# Designing a nanobody against a ribonuclease P protein

The target, the ribonuclease P protein component of Candidatus Woykebacteria: MLPKDKRLNLKREISRIKKFGRRIESPLFSLLILDSSENPTKIGTITSSKLGGAVERNKARRVLSNLVEKNYGQLPVGVKIVLIAKKMLLESNNEEINAQFNSVLSKIHRRY

The starting nanobody: QVQLVETGGGLVQPGGSLRLSCTASGFTFDNYALTWYRQAPGKQRELVAVIILSTNETNYTDSVRGRFTISRDNTKNMVYLQMNSLKPEDTAVYYCNVGNSPSWGQGTQVTVSS

Modelled complex:
């Protein structure tokens, strides 16, 4: 689990991120990214009741938390990121999950 | 604590080349992105190039694509930026960054002038 200063307060920030951020889709999750120029880079995760009950939501939360921890150093400086779990995340193994995140990483860093 | 030292800047004529180096210490290269940024006078710092260590993929801002190449030395904590076909618009202080560290080195000045 990331340190507190690297975690988003979703109640305060999600509306602005949805309105002004970019959305990147994968089969396993959606990713929202907003360039905030604020440090440190902060991450939030969303696991809705559409995933199932508490067991399913807790599993998805753990999977996304581990994924974020592993890849934190590969994220740009000064951004805010929200990962939104999809049901397929729960049906995938670690290799599939890592491959999908790696695919998204190149899009996170695409600059024009 | 991460320490970043940029070298290799200088004065060069348009069309010339330079190779920037970045020594990063205080951590082990792992699942990080390695980046070069630049800041021209009166402008905000902008991303120039990135290499994503988990995939070894690179990306560039459009104004340098095809002219600049980011690379790293797998056996050392070294990041490079090869800059070819330099233009006056490339004049800036160049900074490297490891991960998303808020700590910046002093940078290295690149000046492209006839």
């Amino acid at each position: 689990m990331l340190p507190k200063d690297k975690r988003l307060n979703l109640k305060r920030e999600i509306s602005r991120i949805k309105k002004f951020g970019r959305r990147i889709e994968s089969p396993l999750f959606s990713l929202l990214i907003l360039d905030s120029s604020e440090n440190p880079t902060k991450i939030g995760t969303i696991t809705s009741s559409k995933l199932g009950g508490a067991v399913e939501r807790n599993k998805a939360r753990r999977v996304l938390s581990n994924l974020v921890e592993k890849n934190y150093g590969q994220l740009p400086v000064g951004v805010k990121i929200v990962l939104i779990a999809k049901k397929m995340l729960l049906e995938s193994n670690n290799e599939e999950i890592n491959a999908q995140f790696n695919s998204v990483l190149s899009k996170i860093h695409r600059r024009y | 604590q991460v320490q970043l030292v940029e070298t290799g800047g200088g004065l060069v004529q348009p069309g010339g080349s330079l190779r920037l180096s970045c020594t990063a210490s205080g951590f082990t290269f792992d699942n990080y992105a390695l980046t070069w940024y630049r800041q021209a006078p009166g402008k905000q710092r902008e991303l120039v190039a990135v290499i994503i260590l988990s995939t070894n993929e690179t990306n560039y801002t459009d104004s340098v694509r095809g002219r600049f190449t980011i690379s790293r030395d797998n056996t050392k904590n070294m990041v490079y930026l090869q800059m070819n076909s330099l233009k006056p618009e490339d004049t800036a202080v160049y900074y490297c960054n490891v991960g998303n560290s808020p700590s910046w080195g002093q940078g290295t000045q690149v000046t492209v002038s006839s």

The site covers the target's helical stretches Lys70–Gln74 and Asn102–Arg110, plus nearby loop residues including Leu75–Val77. Numbering is sequential along each chain, not by antibody convention, and every mutation is in the nanobody. All structures and binding effects here are computed, not measured, and may be mistaken.

## CDR2 and neighbouring positions

Q: Val50 rests against target His109, and Thr55 against target Asn102. What do V50R and T55K do together?

A: Predicted affinity decreases sharply, and the mutant has no reliable pose. Long, positive side chains may suit these packing positions poorly, though either mutation could be responsible.

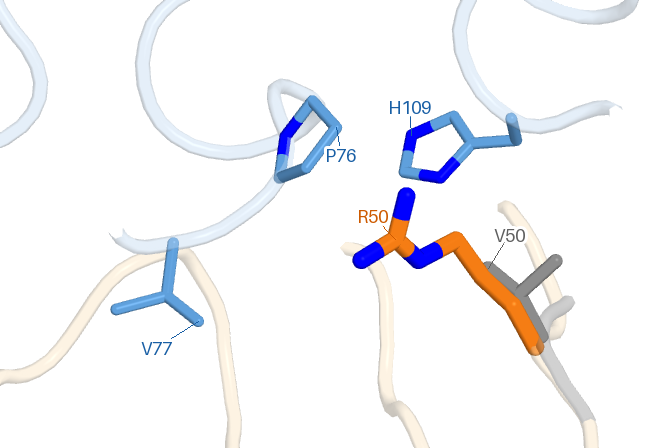
V50R (old side chain gray, new orange) laid onto the earlier pose, with target Pro76, Val77 and His109 in blue. These views use one predicted model apiece and draw its polar contacts as dashes; the description keeps to bonds found in a majority of the models.

Q: Glu57 grazes target Ser106, while Asn59 brushes Ser106, His109 and Arg110. How does E57S with N59Q fare?

A: The pair is predicted to impair binding severely, leaving the placement uncertain. Such faint contacts do not explain so large a loss.

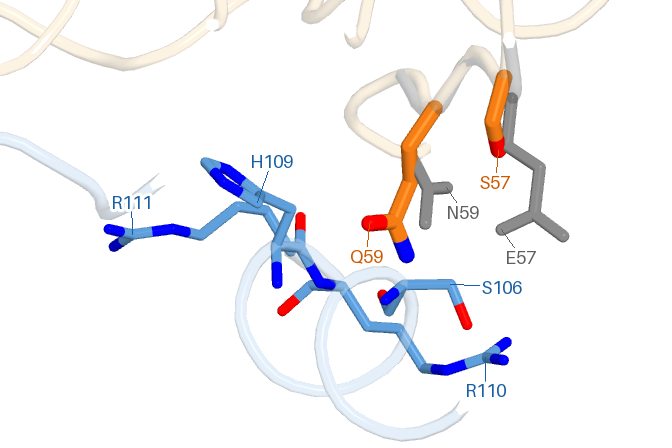
E57S and N59Q laid onto the earlier pose, by target Ser106, His109, Arg110 and Arg111.

Q: Ala33 in CDR1 forms a backbone-to-backbone hydrogen bond with target Gly73 and lies against Gln74. What follows from A33V?

A: Predicted affinity decreases greatly, with no dependable pose. Where backbones approach this closely, there is probably little room for a branched side chain.

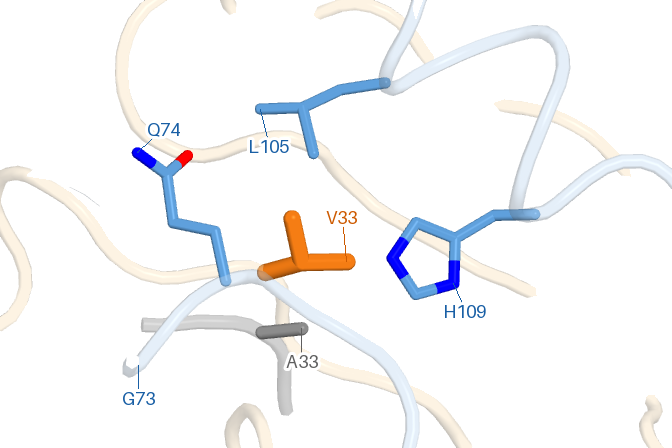
A33V with target Gly73, Gln74, Leu105 and His109.

Q: Ser54 hydrogen-bonds to target Gln74 through backbone and side chain; Pro102 in CDR3 touches target Asn39. What about S54T with P102R?

A: Predicted affinity is essentially unchanged. Thr54 packs against Gln74 and still hydrogen-bonds to it, but loses the backbone bond. Arg102 forms a salt bridge with target Asp5 and touches Pro40, yet sits near positive Lys6. Nanobody Tyr37 and Gln44 gain hydrogen bonds to the target's Val77 backbone and Ser37, respectively, and Asn100 meets Gly73. Gains and costs may cancel; the starting design remains the running best.

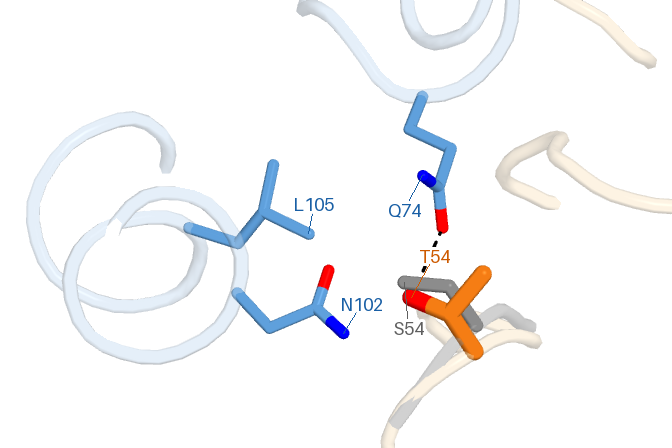
S54T with target Gln74, Asn102 and Leu105.

Q: Ala33 and Ser54 both contact target Gln74. What happens with A33T and S54V?

A: A large decrease in affinity is predicted, and no convincing pose emerges. Threonine branches like valine and may crowd position 33, while Val54 lacks a hydroxyl for hydrogen bonding.

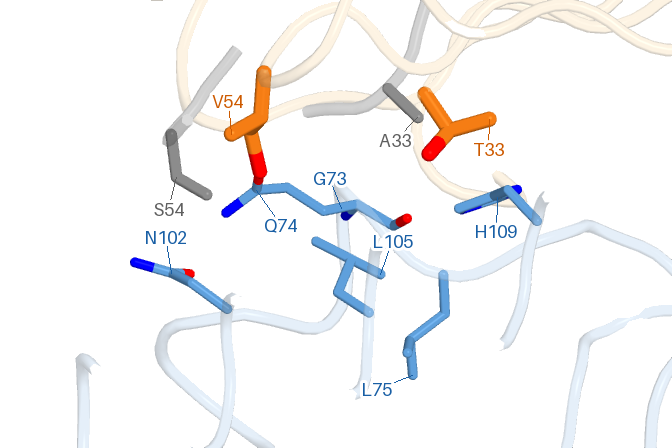
A33T and S54V with target Gly73, Gln74, Leu75, Asn102, Leu105 and His109.

## CDR3 and the loops beside it

Q: Gly99 skims target Gly73 and Leu75, and Pro102 leans on target Asn39. How do G99P and P102V affect binding?

A: They are predicted to impair it, and the pose is unresolved. Exchanging flexible glycine for rigid proline, while removing another proline, could reshape CDR3.

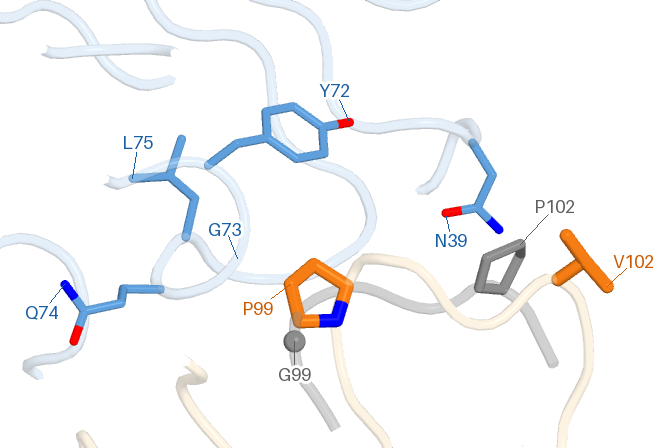
G99P and P102V laid onto the earlier pose, by target Asn39 and Tyr72–Leu75.

Q: Ile52 in CDR2 sits against target Leu105 and His109, while Ser54 bonds to Gln74. What comes of I52R with S54G?

A: Predicted affinity decreases steeply, without a trustworthy pose. Arginine brings charge to a largely hydrophobic contact and glycine removes a hydroxyl; either could contribute.

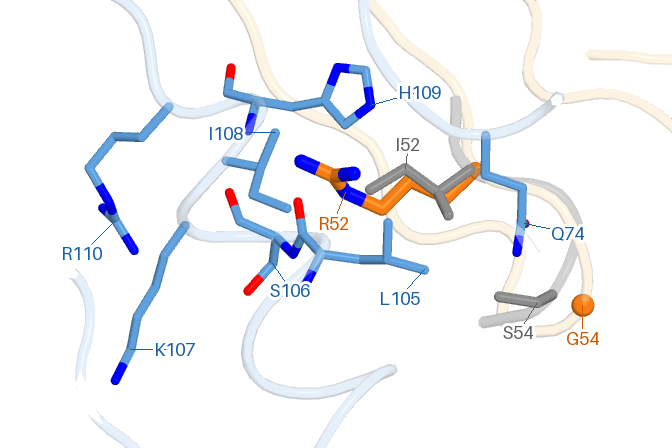
I52R and S54G laid onto the earlier pose, by target Gln74 and Leu105–Arg110.

Q: Asn100 hydrogen-bonds to the backbone of target Tyr72 and Leu75 and packs against Tyr72 and Val77. What does N100Q do?

A: This mutation is predicted to impair binding greatly, and the nanobody's position becomes uncertain. In this sequence background, an extra methylene may push the amide out of register with its partners.

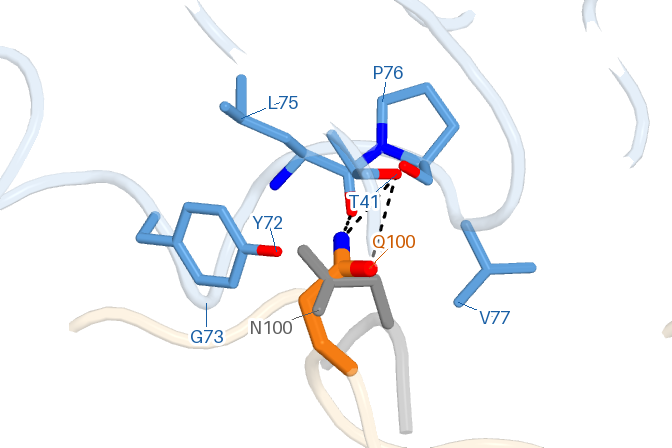
N100Q with target Thr41, Tyr72, Gly73 and Leu75–Val77.

Q: Suppose S54T accompanies N100Q, altering the residues that bond to target Gln74 and to the Tyr72 and Leu75 backbone. What then?

A: Predicted affinity again decreases sharply, with no settled pose. N100Q alone did likewise, so threonine apparently offers no rescue.

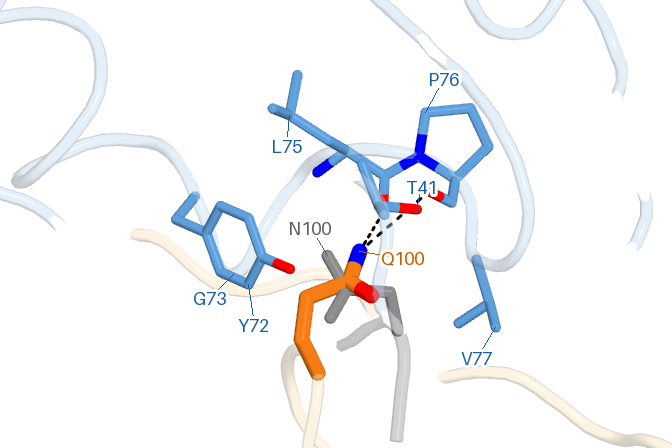
N100Q in the double mutant, with target Thr41, Tyr72, Gly73 and Leu75–Val77.

Q: Ala33 adjoins target Gly73 and Gln74, and Ile52 covers Leu105 and His109. How does A33F with I52V turn out?

A: The mutant is predicted to impair binding heavily and cannot be placed reliably. A ring may overfill position 33, and the shorter valine may loosen packing at 52.

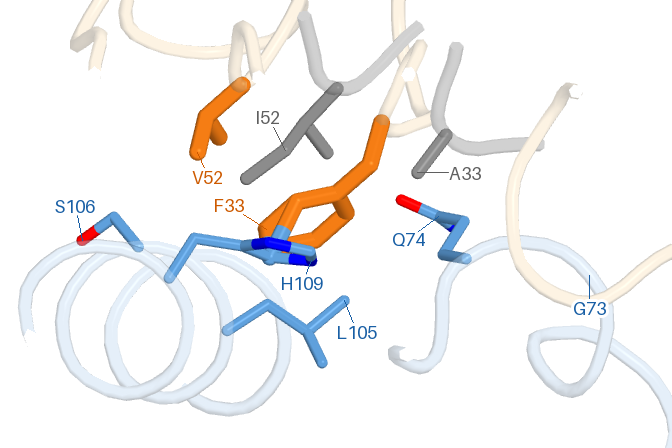
A33F and I52V with target Gly73, Gln74, Leu105, Ser106 and His109.

Q: Ser54 holds target Gln74, while Gly99 lies lightly against Gly73 and Leu75. What results from S54G with G99P?

A: Predicted affinity decreases, and the pose is doubtful. Both mutants containing Pro99 fare poorly, suggesting backbone strain, but neither tests it alone.

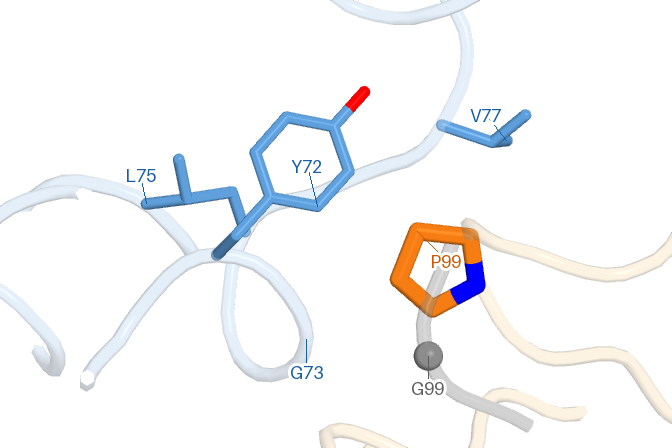
G99P laid onto the earlier pose, by target Tyr72, Gly73, Leu75 and Val77.

## CDR1 and CDR2

Q: Asn31 lies against target Gln74, and their backbones share a hydrogen bond. What is the effect of N31L?

A: A large decrease in predicted affinity follows, with no credible pose. Leucine could in principle keep a backbone bond, so its hydrophobic side chain may be mismatched to this polar edge.

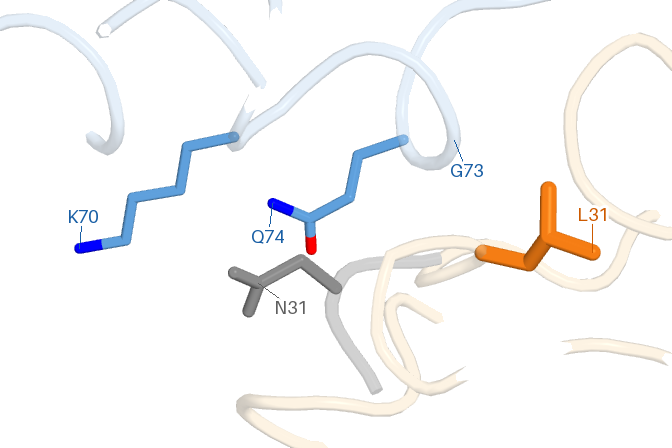
N31L with target Lys70, Gly73 and Gln74.

Q: Tyr32 rests on target Gly73, and Ile52 on Leu105 and His109. What do Y32Q and I52L bring?

A: Together they are predicted to improve binding, and this mutant becomes the running best. Gln32 only brushes Gly73 and Gln74, while Leu52 keeps isoleucine's partners. Leucine's shape may fit better, but the contacts do not reveal which mutation helps.

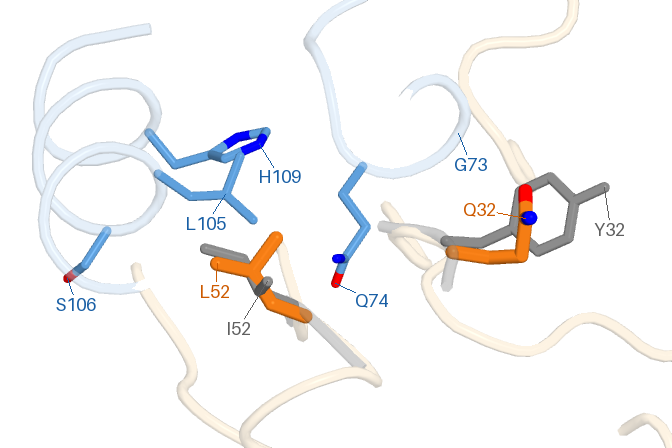
Y32Q and I52L with target Gly73, Gln74, Leu105, Ser106 and His109.

## The flanks: CDR2 and CDR3

Q: In the running best, Glu57 hydrogen-bonds to target Ser106; Asn100 bonds to the Tyr72 and Leu75 backbone and touches Leu75 and Val77. What happens with E57Y and N100Q?

A: Predicted affinity increases, and both mutations are carried forward. Tyr57 lies against Ser106 and bonds to its backbone. Gln100 now bonds to the backbone of Leu75 and Pro76 and packs against Tyr72 and Val77, while nanobody Pro102 leaves target Asn39. Given its earlier losses, N100Q seems to depend on context: Tyr57, Gln32 or Leu52 may accommodate its longer reach, or tyrosine may outweigh its cost.

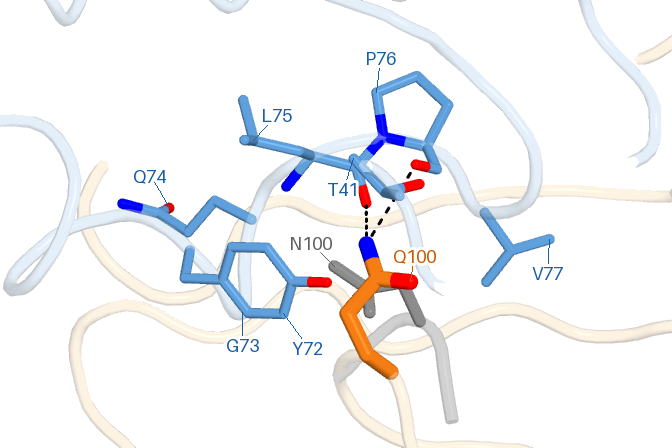
N100Q with target Thr41 and Tyr72–Val77.

Q: Tyr57 covers target Ser106 and bonds to its backbone. How does Y57R compare?

A: Predicted affinity decreases drastically, and the pose is no longer dependable. Arginine gives up the aromatic ring and may be repelled by nearby target Arg110.

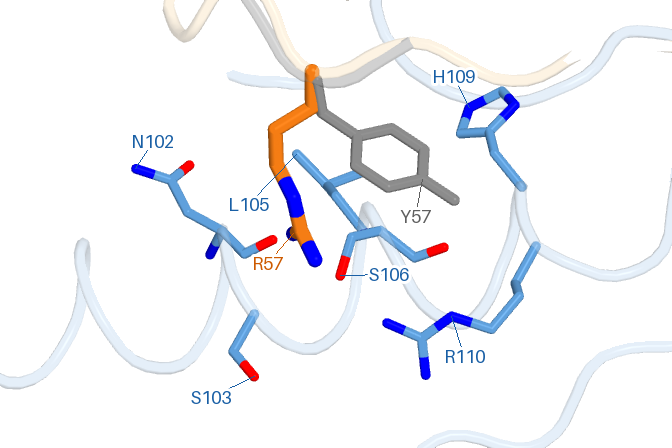
Y57R laid onto the earlier pose, by target Asn102, Ser103, Leu105, Ser106, His109 and Arg110.

Q: Ser101 in CDR3 has no persistent contact with the target. What does S101N do?

A: It is predicted to improve binding and joins the running best. Asn101 makes no lasting contact either, so contacts cannot explain the gain; an effect on loop shape is possible.

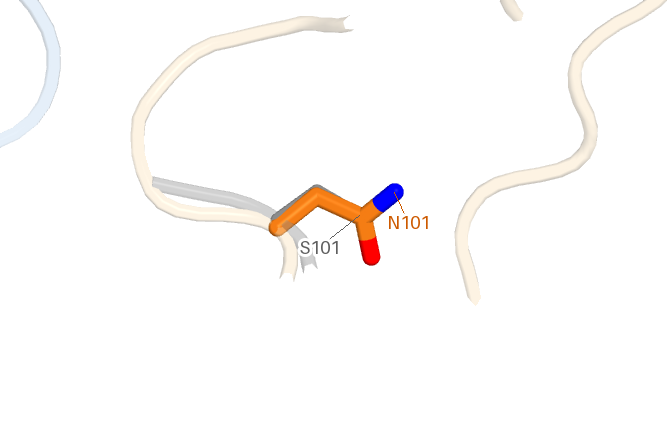
S101N, with no target residue close enough to draw.

## What the target wants

The best design overall carries Y32Q, I52L, E57Y, N100Q and S101N, with a confidently modelled interface and far better predicted binding than the start.

Its sequence: QVQLVETGGGLVQPGGSLRLSCTASGFTFDNQALTWYRQAPGKQRELVAVILLSTNYTNYTDSVRGRFTISRDNTKNMVYLQMNSLKPEDTAVYYCNVGQNPSWGQGTQVTVSS

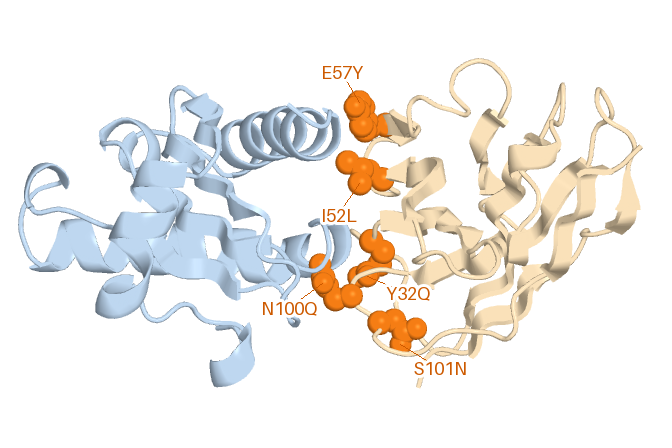
The final complex, target pale blue and nanobody pale orange, with changed side chains as orange spheres.

Around target Gly73 and Gln74, the predictions favor a small Ala33 that lets the backbones meet, a hydroxyl-bearing Ser54, and a polar Asn31, which in the final model lies against Lys70 and Gln74.

Along the target's other helix, they favor aliphatic Leu52 against Leu105 and His109, Tyr57 on Ser106, Thr55 against Asn102, and Asn59, now bonded to the His109 backbone. In CDR3, they favor an amide at 100 reaching the target backbone around Leu75, with glutamine succeeding only alongside other mutations, and asparagine beside it at 101.

The predictions argue against bulk at 33, leucine at 31 and arginine at 57. Less certainly, because these were tested only in pairs, they discourage positive charge at 50, 52 or 55, removing the hydroxyl at 54, and proline at 99.